# Fitting a minibinder to an ArsR family regulator

How can a small helical protein grip a surface that mixes positive charge, polar amides and exposed greasy patches? This site on an ArsR family transcriptional regulator from Anaerolinea presents all three, and any polar group buried there needs a partner to replace the water it loses.

Target sequence: MRTKKVKEESIFETQAGVFKLLAHPARLKILALLREGEECVCHMEAMLGYRQAYLSQQLALLREAGVLEMRREGWNVYYRVARPEVYAIIDAAHSVGGSLDDLRRWEEKKKTCECPKCCRARGETPSGEETPLTLAE

Starting binder, 81 residues: NPVYELFLYFMRQDLEEVEDDMREAFRLIVEQLGREKAKALFEETLEEFMNDEELFMYFQVLRNLYIYLFGEEAFEEFLSQ

Modelled complex:
């Protein structure tokens, strides 16, 4: 049976955990990309420029916290936001210490992905420049 | 399986340098265990990640690490089994 002291500390530890999760530029960028819907990992790599292992760490932290859900489709993994309430927190933070206009401009620039997968979905052919998974350099 | 445990240890961190740190650590593991023993443990881990709904999120990272350590031809042979 839980004690009252344990329940009270859990309330604030849970709240602090949400802020710790969001206090990270890479995780905020991931959430910004996912605002309009799900995305595949390859698209997020192309748009953010993070190395694959680091991006996977950040996605795992968000998923383990219950903020993201993933689904597998063949060899591809897609992520979507399961708790869109986080955007109210993120947007409020920009009102305090940033610019919502700058955030919105950043988000608009990221809507057009130039990775080979997205180009093919738009009916555009990448000019023979395929970037297969290879040894990292 | 020490490959399994160490890989997940790295993936649970919050470190931008994780890929370089992980590569160095696993190079040392391969050196300590020998190429063939390490390769077999890696392939066991790859198969587990391939077939687990939750661990699959890490499969591409583990694949790239395997290729870095053992080469792309070895990975293609693994898949053909």
């Amino acid at each position: 049976m839980r004690t009252k002291k344990v329940k009270e500390e859990s309330i604030f530890e849970t709240q602090a955990g949400v802020f710790k999760l969001l206090a990270h530029p890479a995780r905020l960028k991931i959430l910004a990309l996912l605002r309009e819907g799900e995305e595949c990992v390859c698209h997020m790599e192309a748009m953010l420029g993070y190395r694959q292992a680091y991006l996977s760490q950040q996605l795992a932290l968000l998923r383990e916290a219950g903020v993201l859900e993933m689904r597998r489709e063949g060899w591809n993994v897609y992520y979507r936001v399961a708790r869109p309430e986080v955007y109210a927190i993120i947007d409020a933070a920009h009102s305090v210490g940033g610019s919502l206009d700058d955030l919105r401009r950043w988000e608009e620039k990221k809507k057009t992905c130039e990775c080979p997968k997205c180009c093919r979905a738009r009916g555009e052919t990448p000019s023979g420049e395929e970037t297969p998974l290879t040894l990292a350099e | 399986n020490p490959v399994y445990e160490l890989f997940l240890y790295f993936m649970r961190q919050d470190l931008e340098e994780v890929e370089d740190d992980m590569r160095e650590a696993f190079r040392l593991i391969v050196e300590q265990l020998g190429r063939e023993k390490a390769k077999a443990l890696f392939e066991e881990t790859l198969e587990e990640f391939m077939n687990d709904e939750e661990l699959f999120m890490y499969f591409q990272v583990l694949r790239n690490l395997y290729i870095y350590l053992f080469g792309e031809e070895a990975f293609e042979e693994f898949l053909s089994q």

Nothing here is measured: structures and outcomes alike are computed predictions. Each step makes several swaps in the binder and compares the result with the current lead, initially the starting design.

## Step 1: Y4R, M57P, N64D, E72D

Q: Binder Met57 rests on target Ala60 and Met70, and binder Asn64 hydrogen-bonds to target Gln52. The binder's Tyr4 and Glu72 make little contact. For predicted binding, is this variant an upgrade or a downgrade?

A: A large downgrade, with no reliable placement on the target. Proline lacks a backbone NH and may disturb the binder's fourth helix, though the other swaps could contribute.

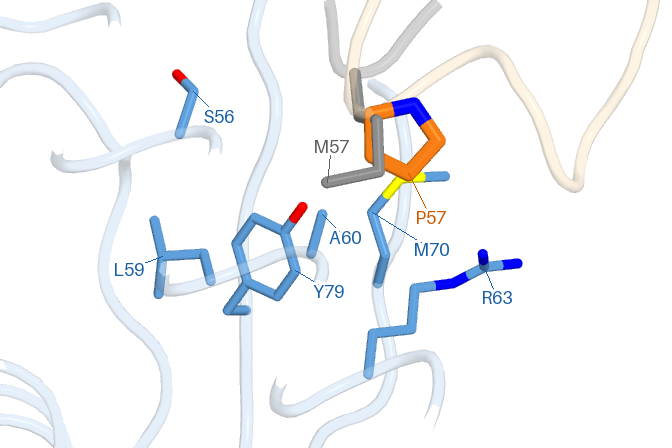
M57P near target Ala60 and Met70, with the old side chain gray, the new one orange and target residues blue. The close-ups each come from a single predicted structure, whose polar contacts are dashed; some don't hold up in repeat predictions, and the text doesn't count them.

## Step 2: Q13T, V18I

Q: Binder Gln13 makes a backbone hydrogen bond to target Gln57, while binder Val18 nestles against target Ala53, Tyr54 and Gln57. Can this variant out-bind the current lead in the model?

A: No, it falls short. Both replacements keep those contacts, but neighbors shift: binder Glu19 gains hydrogen bonds, while binder Met11, Leu15 and Glu16 each lose a contact. The larger isoleucine may crowd a snug spot.

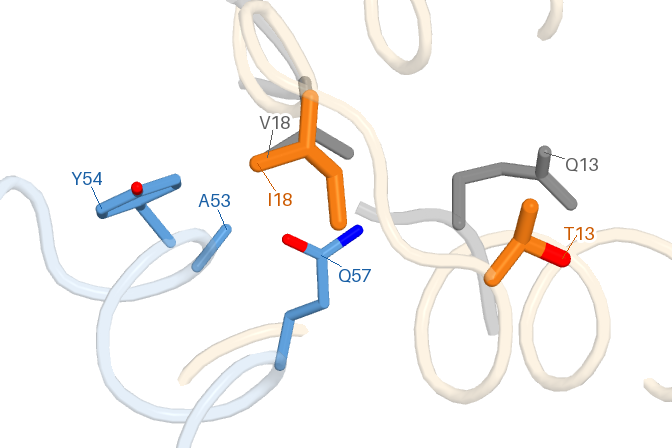
V18I and Q13T beside target Ala53, Tyr54 and Gln57.

## Step 3: E16R, E53I, F56Y, R63L

Q: Binder Glu16 leans on target Tyr54, and binder Phe56 on target Arg72, Trp75 and Val77. Binder Glu53 grazes target Met70, and binder Arg63 touches target Leu133. Is the variant expected to keep, gain or lose binding?

A: Likely to lose a great deal, and no dependable complex emerges. Removing two acids and adding a hydroxyl at a packed ring could both hurt, but the cause is unresolved.

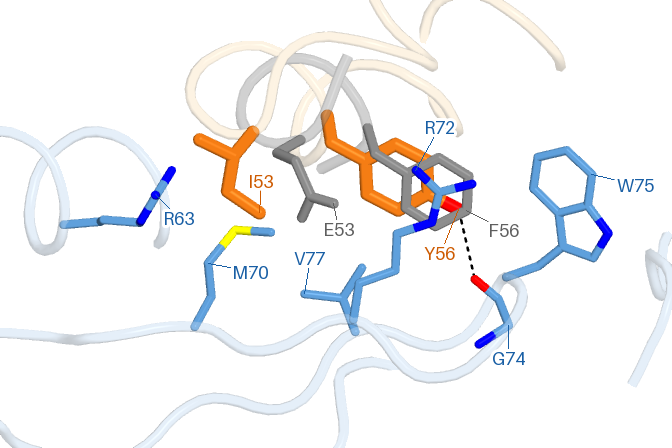
F56Y and E53I near target Met70, Arg72, Trp75 and Val77.

## Step 4: E16D, R23Y

Q: Binder Glu16 touches target Tyr54, and binder Arg23 sits near the like-charged target Arg51. Would the binder be predicted to bind better or worse?

A: Much worse, apparently, with no trustworthy docking. Removing a repulsion sounds helpful, and the contacts do not explain this result.

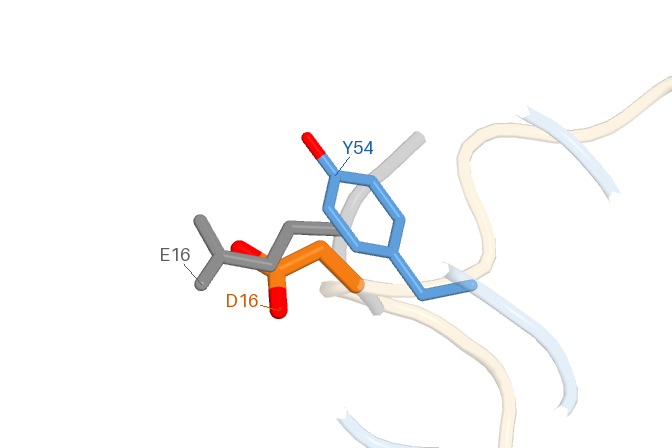
E16D beside target Tyr54.

## Step 5: E16W, F56W

Q: Binder Glu16 meets target Tyr54, and binder Phe56 spans target Arg72, Trp75 and Val77. Which tag fits the predicted binding: better, worse or tie?

A: Worse. Binder Trp16 adds target Tyr50 to its contacts, but binder Trp56 loses target Val77. Larger rings offer more surface, yet may fit less well here.

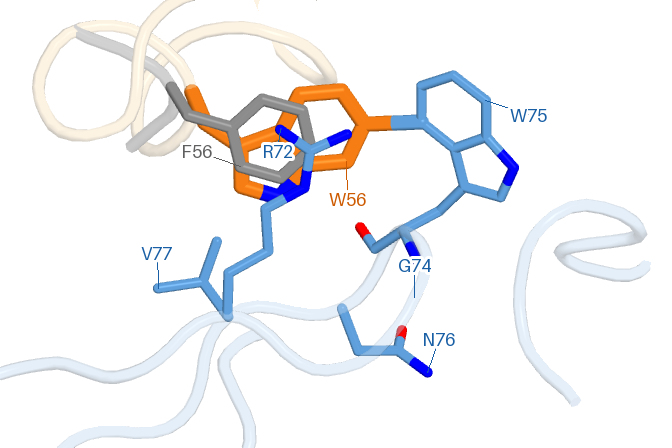
F56W among target Arg72, Trp75 and Val77.

## Step 6: F10L, E54D

Q: Binder Phe10 makes a backbone hydrogen bond to target Gln57, and binder Glu54 forms a salt bridge with target Arg63. Is predicted binding enhanced?

A: Yes, enhanced, and both swaps enter the current lead. Both interactions persist. Binder Glu19 trades its bridge to target Arg51 for a hydrogen bond to the target Ala53 backbone, and binder Glu16 leaves target Tyr54. The shorter aspartate may hold its charge more steadily, but neither swap is isolated.

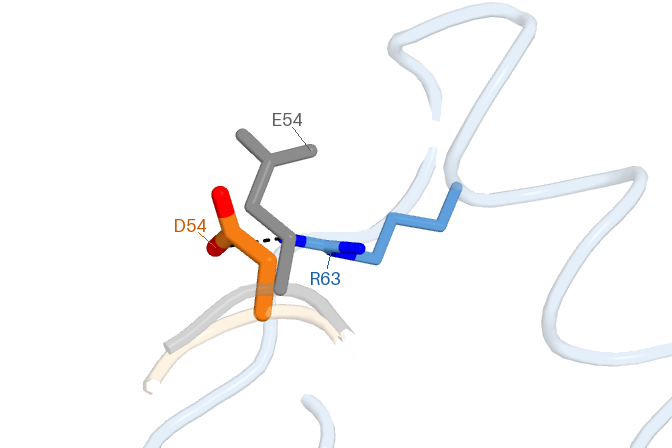
E54D facing target Arg63.

## Step 7: M11Q, D14T, L15E, E19I

Q: Binder Met11 lies against target Ser56 and Gln57, and binder Leu15 bonds to that glutamine by a backbone hydrogen bond. Binder Asp14 engages target Arg27, Gln58 and Leu61, while binder Glu19 meets target Arg51 and Ala53. Is this a predicted upgrade or downgrade?

A: A steep downgrade, leaving the binder's position uncertain. Stripping two acids from beside target arginines is a plausible cause.

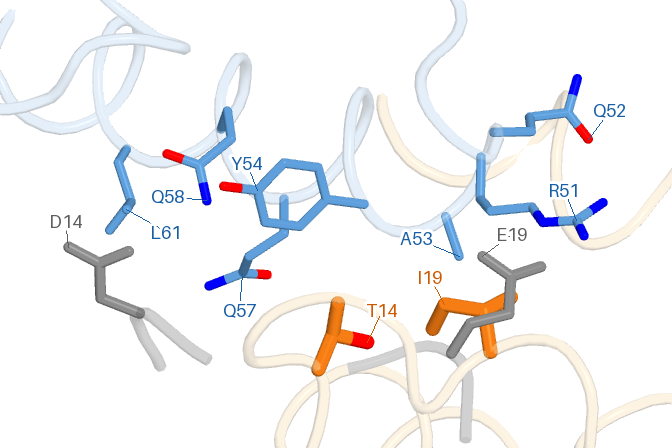
E19I and D14T near target Arg51, Ala53, Gln58 and Leu61.

## Step 8: M57Q, L65M

Q: Binder Met57 covers target Ala60 and Met70, while binder Leu65 has no steady partner. Can this variant out-bind the current lead in the prediction?

A: No, it ties, and is set aside. Binder Gln57 hydrogen-bonds to target Tyr79, and binder Glu16 returns to target Tyr54. The new bond may roughly repay the lost hydrophobic packing.

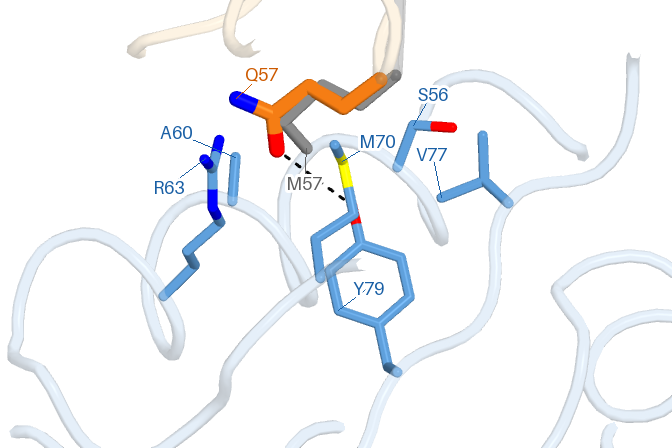
M57Q near target Ala60, Met70 and Tyr79.

## Step 9: L15Y, E53D

Q: Binder Leu15 has a backbone hydrogen bond to target Gln57, and binder Glu53 only brushes target Met70 and Arg72. Should we expect binding to be kept, gained or lost?

A: Likely gained, and both swaps join the current lead. Binder Tyr15 keeps the bond, and binder Asp53 bridges to target Arg72. Binder Glu19 leaves target Ala53 and regains its bridge to target Arg51, while binder Met57 reaches target Leu59. The benefit may be spread across these adjustments.

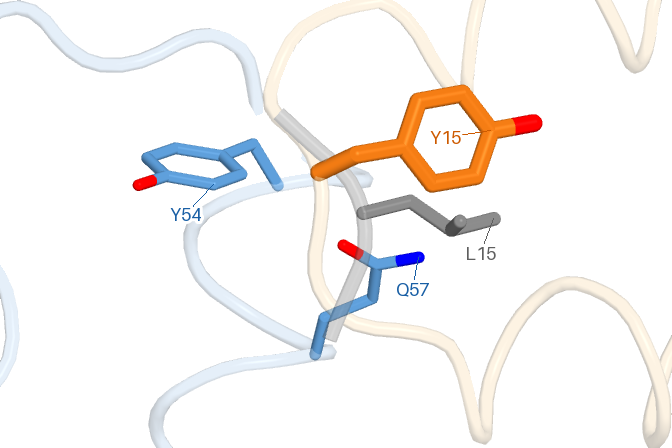
L15Y beside target Tyr54 and Gln57.

## Step 10: L10V, Q13M, D53R, F56I

Q: Binder Leu10 and Gln13 make backbone hydrogen bonds to target Gln57. Binder Asp53 pairs with target Arg72, and binder Phe56 contacts target Arg72, Trp75 and Val77. Would modelled binding be better or worse?

A: Worse. The backbone bonds survive, but binder Arg53 cannot form the salt bridge, and binder Ile56 misses target Trp75. Losing the flat ring and bringing like charges closer may both cost something.

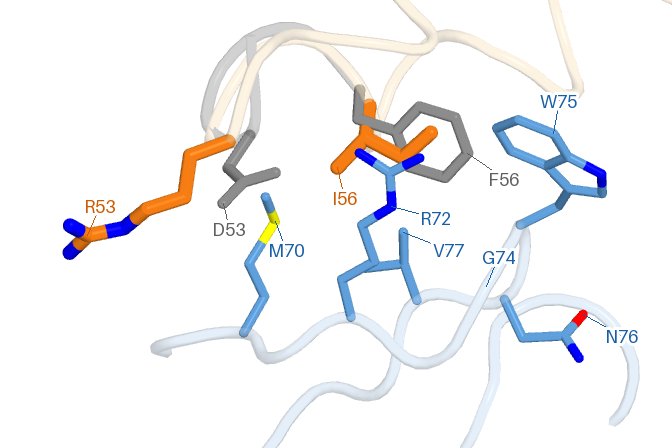
F56I and D53R near target Met70, Arg72, Trp75 and Val77.

## Step 11: M11A, Y15R, D20L, F56W

Q: Binder Met11 covers target Ala53, Ser56 and Gln57, and binder Tyr15 has a backbone bond to that glutamine. Binder Asp20 pairs with target Arg51, and binder Phe56 sits against target Arg72, Trp75 and Val77. Is the prediction better, worse or a tie?

A: Far worse, with no credible bound arrangement. Lost packing and a more positive binder facing an arginine-rich site are both suspects.

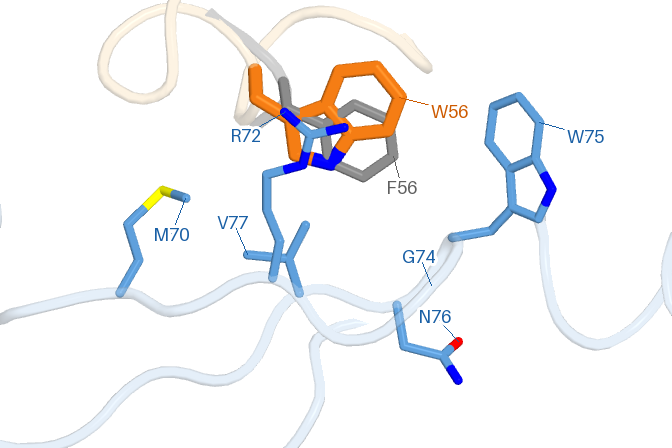
F56W near target Arg72, Trp75 and Val77.

## Step 12: M57Q, Y58F, E72R, F75K

Q: Binder Met57 touches target Leu59, Ala60 and Met70, and binder Tyr58 rests on target Ala60. The binder's Glu72 and Phe75 have no lasting target contacts. Is computed binding enhanced?

A: Yes, enhanced, so all four swaps pass into the current lead. Binder Gln57 bonds to target Tyr79, and binder Phe58 reaches target Ser56 as well as Ala60. Binder Gln60 and Arg63 engage target Trp75, although binder Asp53 loses its salt bridge. Since M57Q only tied in step 8, the gain may depend on its companions, perhaps a ring that packs more easily without its hydroxyl.

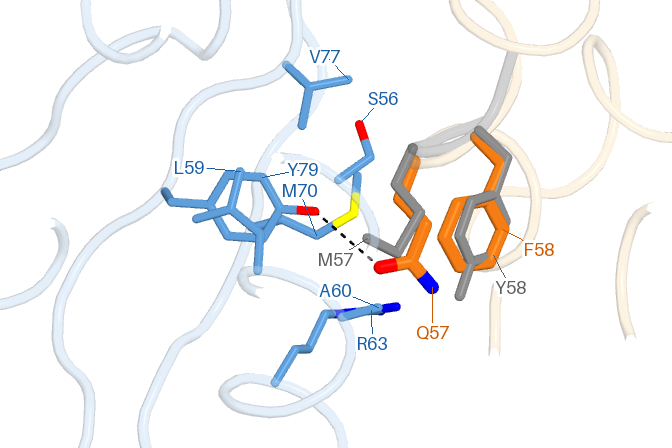
M57Q and Y58F near target Ser56, Ala60 and Tyr79.

## Step 13: Y15Q, F56A

Q: Binder Tyr15 makes a backbone hydrogen bond to target Gln57, and binder Phe56 lies across target Arg72, Trp75 and Val77. Does the model see an upgrade or a downgrade?

A: A downgrade. Binder Gln15 keeps the bond and binder Asp53 recovers its bridge, but binder Ala56 reaches only target Arg72. A methyl group probably leaves too much of the hydrophobic patch uncovered.

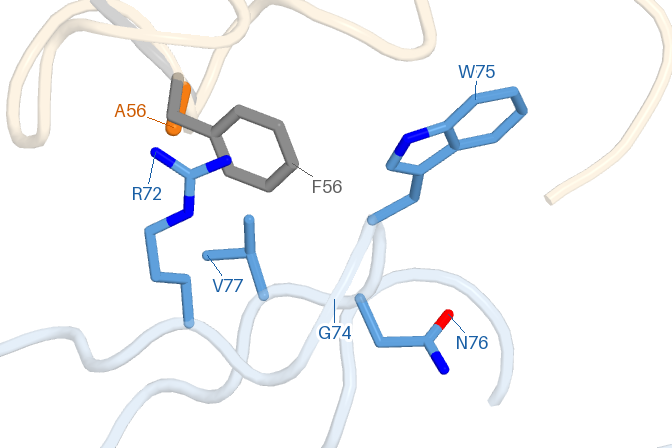
F56A facing target Arg72, Trp75 and Val77.

## Step 14: M11H, S80Y

Q: Binder Met11 fits against target Ala53, Ser56 and Gln57, while binder Ser80 skims target Trp75. Is this variant predicted to out-bind the current lead?

A: No, it falls short. Binder His11 hydrogen-bonds to target Ser56 and Gln57 but leaves Ala53, and binder Tyr80 still only skims the tryptophan. Binder Tyr15 and Phe58 each lose a contact. Flexible, nonpolar methionine may suit this space better than a rigid polar ring.

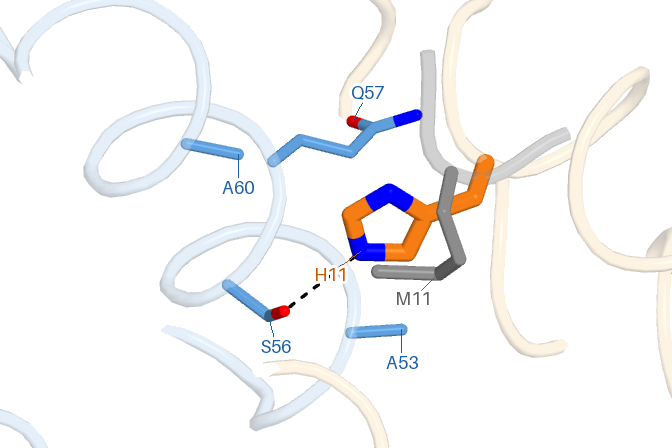
M11H beside target Ala53, Ser56 and Gln57.

## Step 15: E19K, Q81P

Q: Binder Glu19 touches target Ala53 and forms a salt bridge with target Arg51. Binder Gln81 grazes target Trp75. Is the variant expected to keep, gain or lose binding?

A: Likely to lose it heavily. Binder Pro81 settles on the tryptophan, but binder Lys19 puts positive charge beside target Arg51. Binder Asp14, Tyr15 and Val18 each lose a contact too, suggesting that repulsion unsettles the whole stretch.

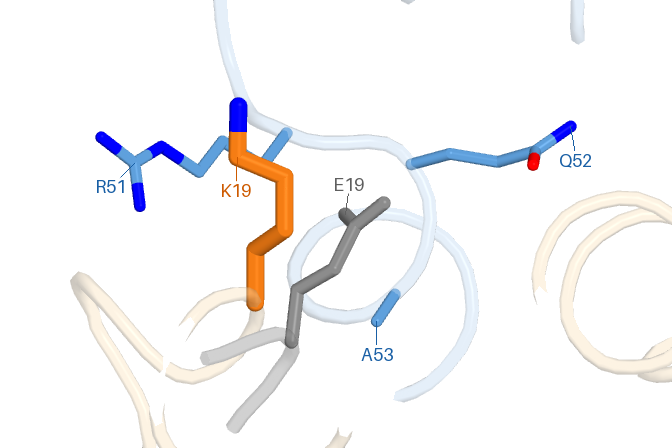
E19K beside target Arg51 and Ala53.

## Step 16: E19L, F56I

Q: Binder Glu19 pairs with target Arg51 and touches Ala53, and binder Phe56 meets target Arg72, Trp75 and Val77. Would predicted binding be better or worse?

A: Worse, apparently. Binder Leu19 touches the arginine without balancing its charge, and binder Ile56 again misses target Trp75. Either loss could outweigh the salt bridge that binder Asp53 regains.

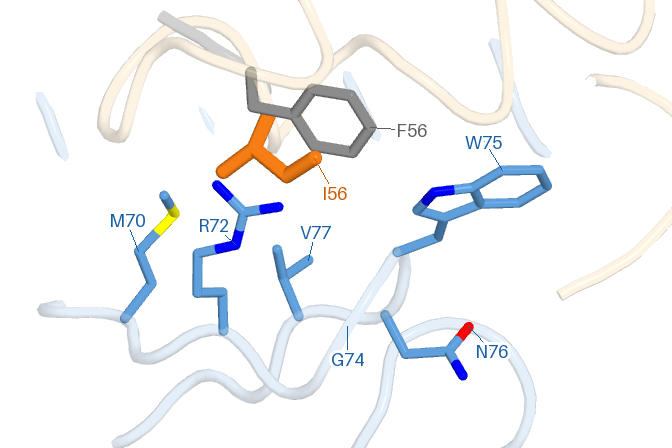
F56I among target Arg72, Trp75 and Val77.

## Step 17: D14M, Y15N, F56W, Q60L

Q: Binder Asp14 engages target His24, Arg27, Gln58 and Leu61. Binder Tyr15 and Gln60 make backbone hydrogen bonds with target Gln57 and Trp75, respectively, and binder Phe56 contacts target Arg72, Trp75 and Val77. How should the prediction be tagged: better, worse or tie?

A: Worse, by a wide margin. Binder Asn15 and Trp56 keep the old contacts, but binder Met14 and Leu60 offer only packing. Losing the aspartate's salt bridge and hydrogen bonds is a likely contributor.

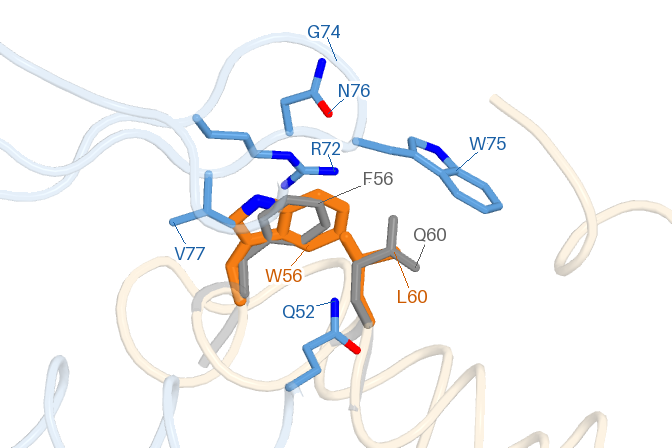
F56W and Q60L near target Arg72, Trp75 and Val77.

## Step 18: R23H, D53G

Q: Binder Arg23 lies near the positive target Arg51, and binder Asp53 now only brushes target Met70 and Arg72. Is modelled binding enhanced?

A: No, essentially unaltered, so the current lead stands. Binder His23 and Gly53 make only glancing contacts, suggesting that neither original side chain carries much of the interface.

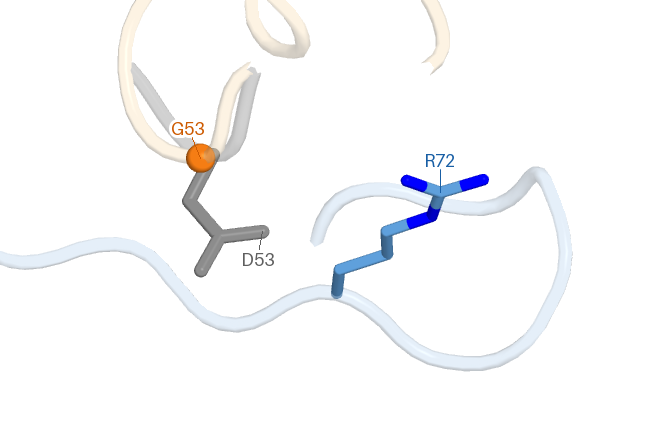
D53G near target Arg72.

## The final design

The best design comes from step 12 and carries F10L, L15Y, E53D, E54D, M57Q, Y58F, E72R and F75K. It is predicted to bind far better than the start, with a confidently modelled interface.

Final sequence: NPVYELFLYLMRQDYEEVEDDMREAFRLIVEQLGREKAKALFEETLEEFMNDDDLFQFFQVLRNLYIYLFGREAKEEFLSQ

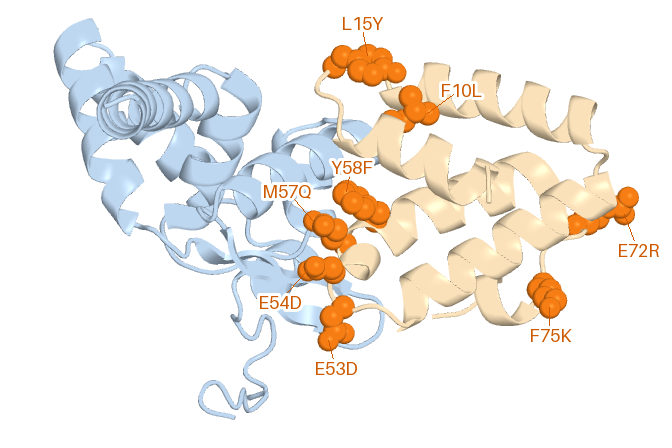
The whole final complex, with the target pale blue, the binder pale orange and side chains that differ from the start as orange spheres.

## What this target wants

Because swaps come in groups, these preferences are inferences. The predictions favor acids facing the target's arginines: binder Asp14 at Arg27, binder Glu19 and Asp20 at Arg51, and binder Asp54 at Arg63. Binder positions 23 and 53 look more forgiving.

They also favor well-fitted nonpolar side chains: binder Met11 and Val18 around target Ala53, binder Phe58 over target Ser56 and Ala60, and binder Phe56 across target Arg72, Trp75 and Val77. Every variant replacing Phe56 fares worse.

Binder positions 10, 13 and 15 hold target Gln57 through backbone hydrogen bonds that survive several side-chain changes. The binder's amides Gln57, Gln60 and Asn64 bond to target Tyr79, Trp75 and Gln52, respectively.

The predictions argue against removing the acids at binder positions 14 and 19, placing positive charge at 19, resizing the ring at 56, or putting proline into the interface helix.